# Varying a helical minibinder against LexA, swap by swap

LexA, the repressor of the bacterial SOS response to DNA damage, presents a chemically mixed surface. At the site considered here, on the protein from Enterobacterales, strands and loops place aromatic and aliphatic side chains close to several glutamates. A binder has to cover the greasy parts without stranding polar groups away from water.

The target sequence: MPVRLYDAGVPCGFPSPAQDYLEQRLSLDDICIRHPESTYLVRAEGQSMQDAGILDGDLLVVECFYRAQHGDIVIATVDGEFTCKRLQLLPRPMLFPANPAFAPIPLGDDIETVIFGVVRHAIHTL

The starting design, a 64-residue helical minibinder: SSLPERILRRQQRKAKRKILRKYKRARAKAESYESYRDAMLDMFEDWEKMEKKYARKMARIRAQ

All structures and binding effects described here were predicted by a model, and none was measured in an experiment. Each step made one swap in the working design, meaning the best design up to that point. At the outset, the model could not place the binder on LexA with confidence.

## Step 1: F44Y

In the F44Y variant, predicted recognition of LexA was poorer than in the starting design. The swap added a hydroxyl to a ring on the binder's second helix. Neither version had a reliable placement, so contacts could not explain the drop, and F44 stayed.

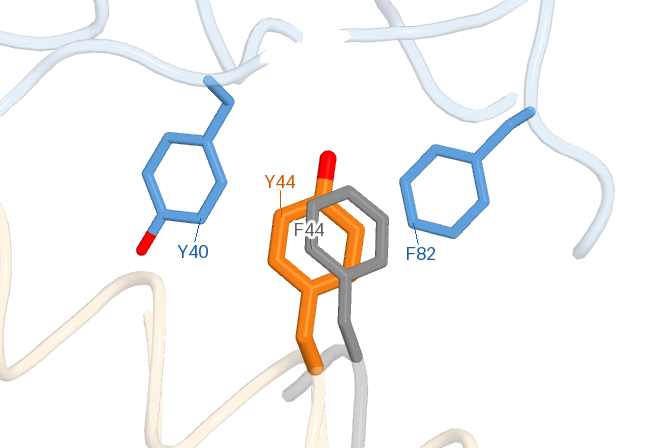
The binder's F44Y swap, with the old side chain in gray, the new one in orange, and target residues Y40 and F82 in blue. In every panel, a dashed line is a polar contact in that particular model; a bond that most other predictions lack is treated as absent in the text.

## Step 2: Y23F

By the model's reckoning, the Y23F variant was about as good a binder as the working design. Removing this hydroxyl from the first helix left the binding geometry uncertain, and Y23 was retained.

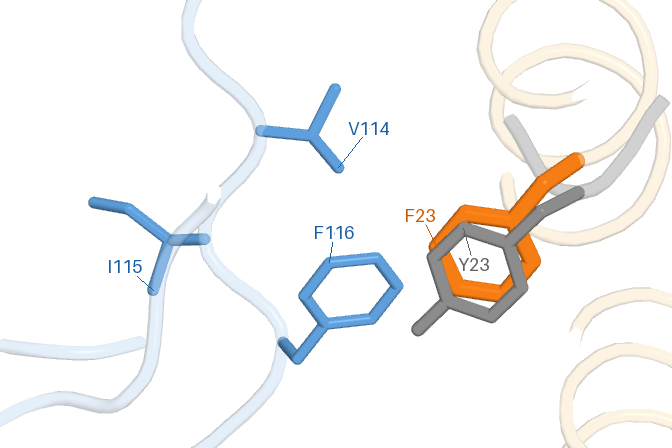
Y23F on the binder, shown with target V114, I115 and F116.

## Step 3: F44D

Against LexA, the F44D form was predicted to perform worse than the working design. A large hydrophobic ring gave way to a short acid, which is generally costly to bury, but there was no trustworthy complex in which to check that explanation. The swap was dropped.

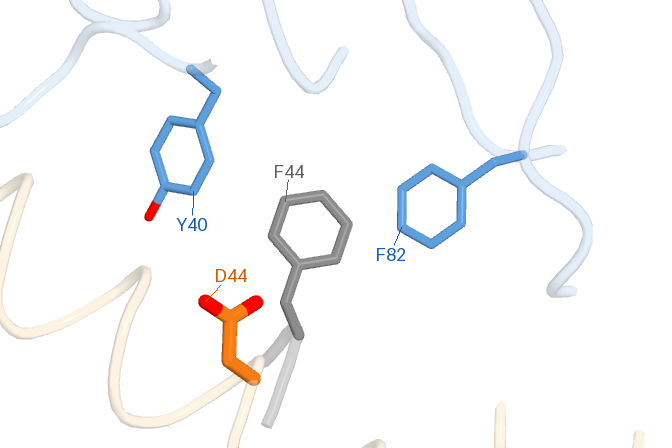
F44D on the binder, with target Y40 and F82.

## Step 4: R37E

With R37E, modelled recognition fell below that of the working design. The swap reversed a charge on the second helix. The binder's placement remained unresolved, so no particular contact could be blamed, and the arginine stayed.

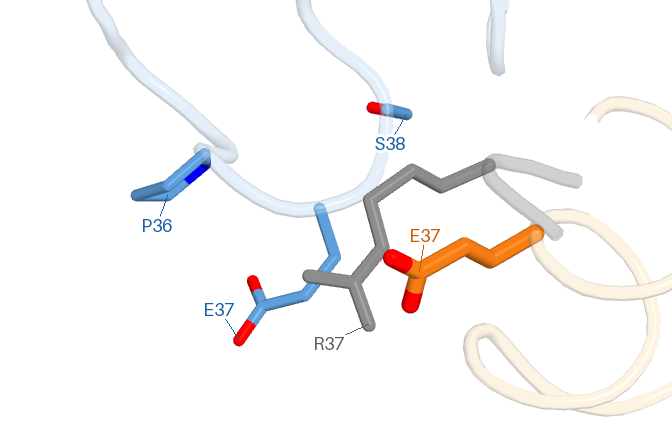
The binder's R37E swap beside target P36, E37 and S38.

## Step 5: Y33R

The model rated the Y33R variant a stronger binder than the working design, and now placed it with confidence. The new arginine, on the second helix, lay against target loop residues H35, E37, S38 and F65. It formed a salt bridge with LexA's E37 and a hydrogen bond to its Y66.

A long side chain with a charged, hydrogen-bonding tip plausibly suited this mix of rings and acid. Y33R was carried forward.

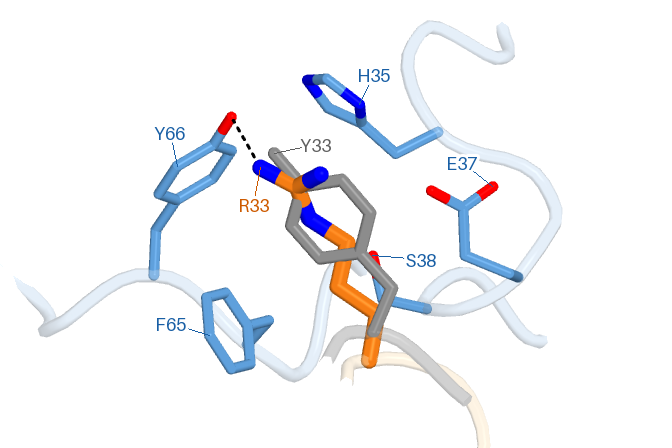
Y33R on the binder, among target H35, E37, S38, F65 and Y66.

## Step 6: E34R

The E34R form was computed to perform on a par with the working design. The binder's E34 had only grazed target E37, whereas arginine rested against it and made a backbone-to-backbone hydrogen bond. Such a bond needs no particular side chain, which may be why the charge reversal mattered little. E34 stayed.

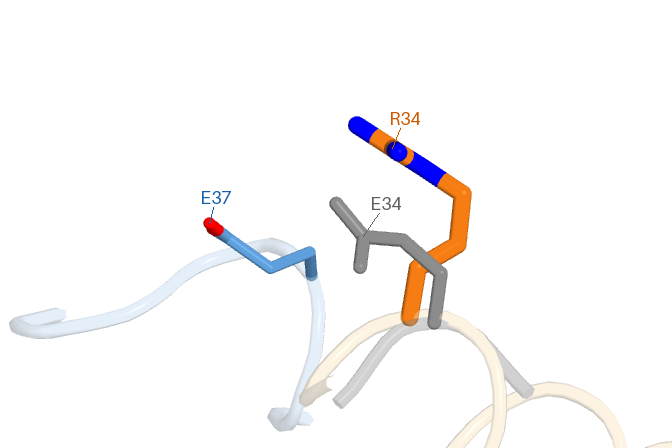
E34R on the binder, next to target E37.

## Step 7: W47S

In the W47S variant, predicted recognition was poorer than in the working design. The tryptophan, on the second helix, had covered target G80 and F82, and with serine the model lost confidence in the binder's placement. A small polar group probably could not replace that broad, flat surface, and W47 was kept.

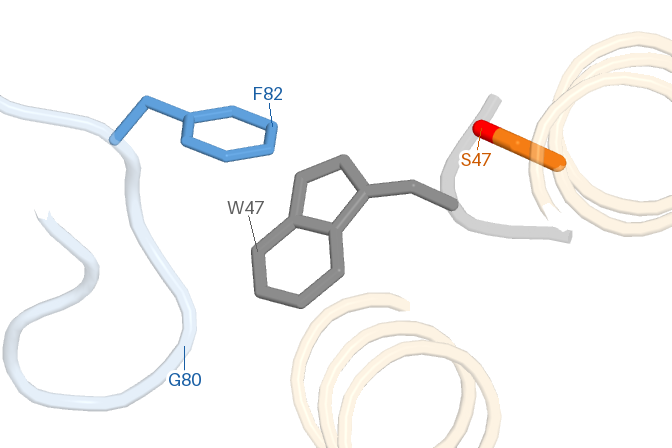
W47S on the binder, with target G80 and F82.

## Step 8: M40V

By the model's reckoning, the M40V variant was a far stronger binder than the working design. Methionine at this second-helix position had touched target Y40, C64 and F116, while valine kept only Y40 and C64.

Elsewhere, binder K24 gained a salt bridge with target E112, binder E34 a backbone hydrogen bond with target E37, and binder R37 a contact with target T39. Binder R33 lost touch with target H35. The shorter side chain may have let the helices settle more snugly. M40V joined the working design.

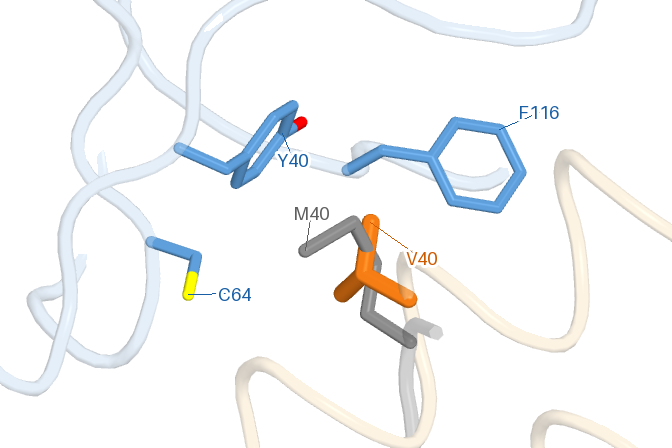
The binder's M40V swap, with target Y40, C64 and F116.

## Step 9: E34A

Against LexA, the E34A form was expected to perform about as well as the working design. Alanine lost the backbone hydrogen bond to target E37 and scarcely reached that residue. Meanwhile, binder R37 gained hydrogen bonds to the backbone of target E37 and T39, perhaps compensating. The swap was not adopted.

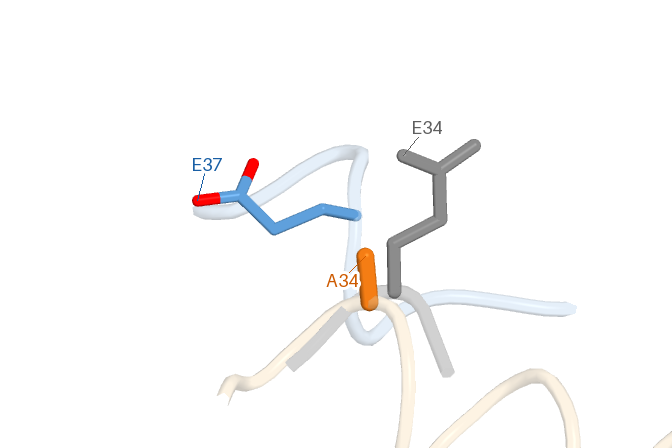
E34A on the binder, beside target E37.

## Step 10: E34K

With E34K, predicted recognition was roughly equal to that of the working design. Lysine also gave up the backbone bond and only brushed target E37, despite their opposite charges. Binder R37 gained the same bonds as in the alanine variant, and binder R33 regained target H35. The side chain at position 34 appeared to contribute little, and glutamate remained.

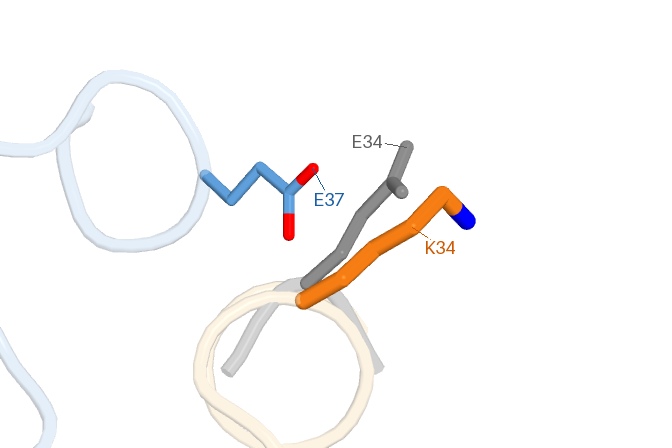
E34K on the binder, beside target E37.

## Step 11: R33F

The model judged the R33F variant a far weaker binder than the working design. Phenylalanine sat against target E37, S38 and F65, but lost the salt bridge to E37 and both the contact and the hydrogen bond with Y66. Packing alone seemed insufficient among these loops, and R33 stayed.

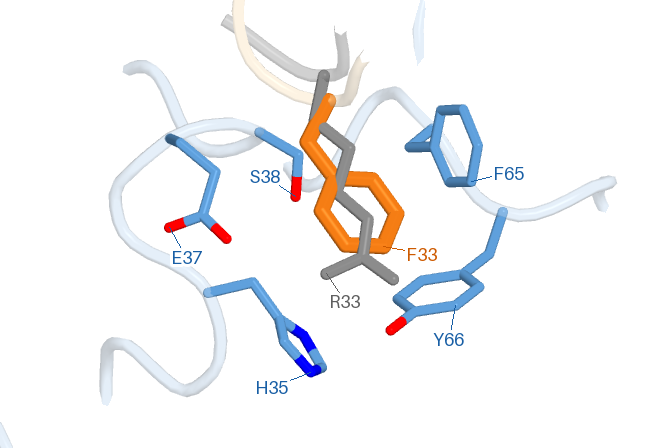
R33F on the binder, with target H35, E37, S38, F65 and Y66.

## Step 12: Y36A

The Y36A form was predicted to perform better than the working design. Tyrosine, on the second helix, had leaned on target C64 and F65, whereas alanine touched only F65. R27, on the binder's first helix, now hydrogen-bonded to the backbone of both residues, suggesting that removing the ring had opened access to them.

Binder R33 gained target H35 but lost its salt bridge with target E37. The backbone bond from binder E34 also went, as did binder L41's contact with target Y40. Y36A was carried forward.

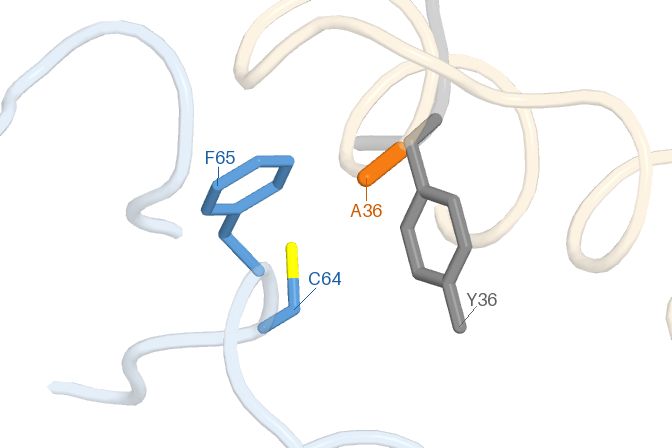
Y36A on the binder, with target C64 and F65.

## Step 13: R33Y

In the R33Y variant, modelled recognition was about level with the working design. Tyrosine preserved the contacts with target H35, E37, S38, F65 and Y66, including the hydrogen bond to Y66. It lacked the hydrogen bond to target S38 and the salt bridge to target E63 that arginine made by this stage, while binder A36 picked up target C64.

The contrast with phenylalanine suggested that a hydrogen-bonding tip mattered more than charge. Still, tyrosine had trailed arginine in the starting sequence, so its value apparently depended on the surrounding residues. R33 was retained.

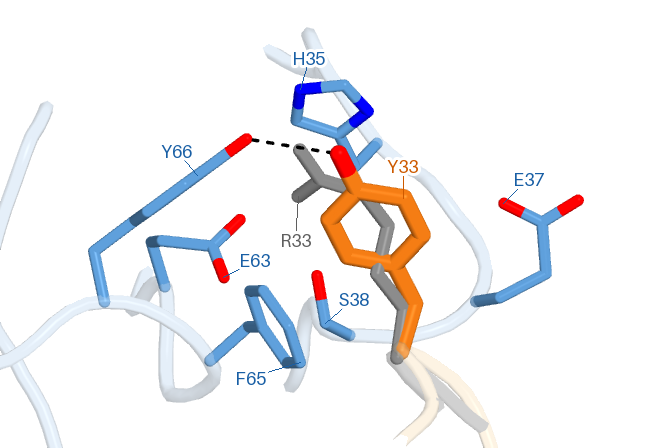
R33Y on the binder, with target H35, E37, S38, E63, F65 and Y66.

## Step 14: R33D

By the model's reckoning, the R33D variant bound far more weakly than the working design. Aspartate still touched target E37, S38 and F65, but lost H35, Y66, the hydrogen bonds and the E63 salt bridge. It was probably too short to reach Y66, and nearby target glutamates may have repelled it. The swap was discarded.

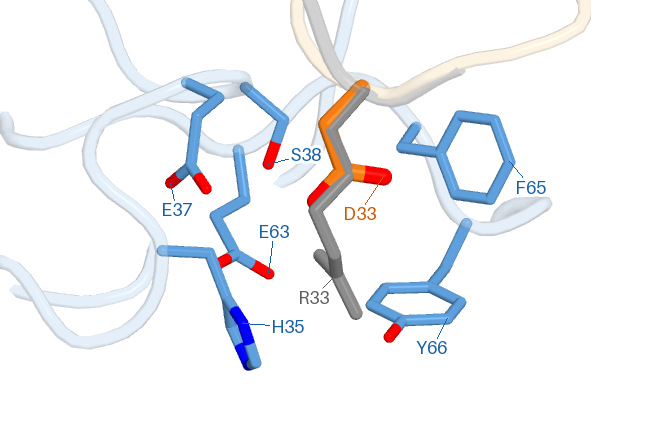
R33D on the binder, with target H35, E37, S38, E63, F65 and Y66.

## Step 15: Y23V

Against LexA, the Y23V form was computed to perform far worse than the working design. Tyrosine had lain across target strand residues V114 and F116, while valine made only glancing contact with F116. Binder L20 also lost target V114, and binder R27 traded its backbone partners, target C64 and F65, for I115.

Binder R33 and E34 regained their bonds with target E37, evidently without making up the difference. The ring probably helped seat the first helix, and Y23 stayed.

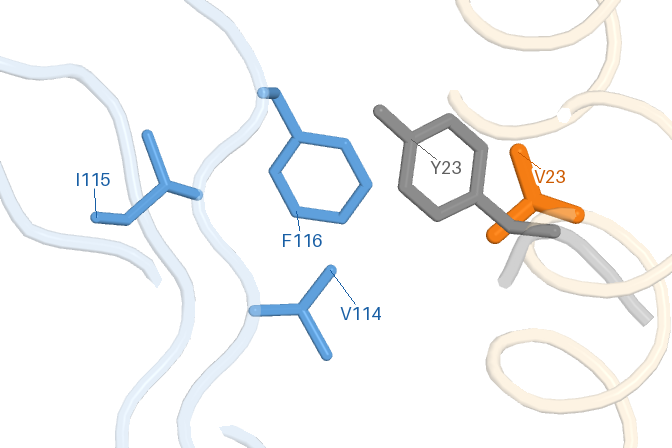
Y23V on the binder, with target V114, I115 and F116.

## Step 16: F44I

With F44I, predicted recognition was far poorer than in the working design. Phenylalanine had spanned target Y40, V42 and F82, but isoleucine reached only Y40. Together with the tyrosine and aspartate results, this suggested that the patch favored both a ring's reach and a wholly nonpolar side chain. F44 was kept.

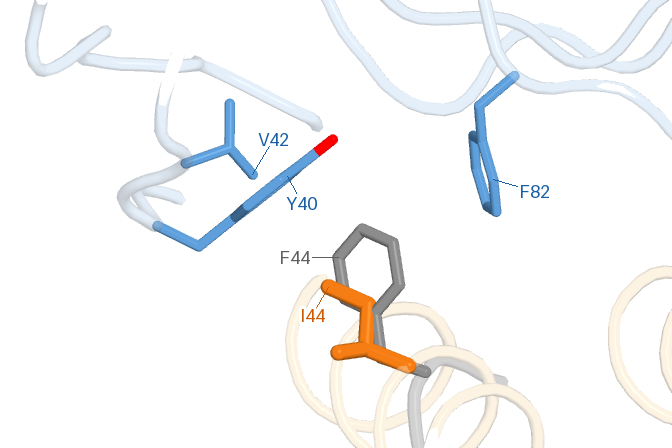
F44I on the binder, with target Y40, V42 and F82.

## Step 17: K16Y

The model rated the K16Y variant a weaker binder than the working design. Lysine, on the first helix, had touched target G80, hydrogen-bonded to its backbone and paired with target E81. Tyrosine contacted target D79 and G80 and bonded to their backbones, but gave up the salt bridge. That loss may have outweighed the gains, including a new bridge from binder R17 to target E112. K16 stayed.

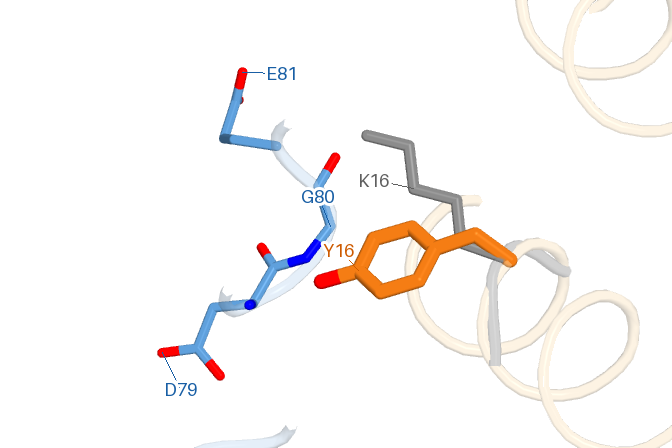
K16Y on the binder, with target D79, G80 and E81.

## The final design: Y33R, Y36A and M40V

The best design carried these three swaps, all on the second helix. It was predicted to bind far better than the start, with a confidently modelled interface.

Its sequence: SSLPERILRRQQRKAKRKILRKYKRARAKAESRESARDAVLDMFEDWEKMEKKYARKMARIRAQ

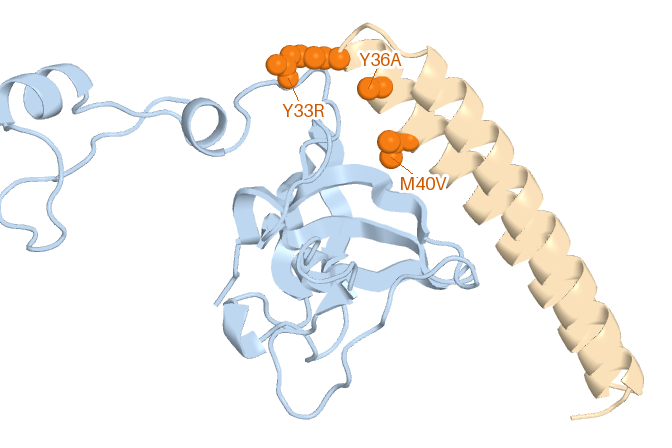
The final complex, with LexA in pale blue, the binder in pale orange, and the side chains changed by Y33R, Y36A and M40V as orange spheres.

## What LexA wants from a binder

The predictions favored aromatic side chains over LexA's strands: binder Y23 on target V114 and F116, binder F44 on target Y40, V42 and F82, and binder W47 on target F82 and nearby G80. Binder L20 and M43 filled out this surface. Smaller residues, alanine and valine, were preferred at binder positions 36 and 40.

Among the polar contacts, the model favored a long hydrogen-bonding side chain at binder position 33, either arginine or, once positions 36 and 40 were trimmed, tyrosine. It also preferred keeping binder K16 near target E81 and binder R37 beside the target's P36 to S38 loop, while position 34 tolerated every residue tried.

The predictions argued against removing the rings at binder positions 23, 44 and 47, adding polarity at 44, placing an acid at 33 or 37, or leaving 33 without a polar tip.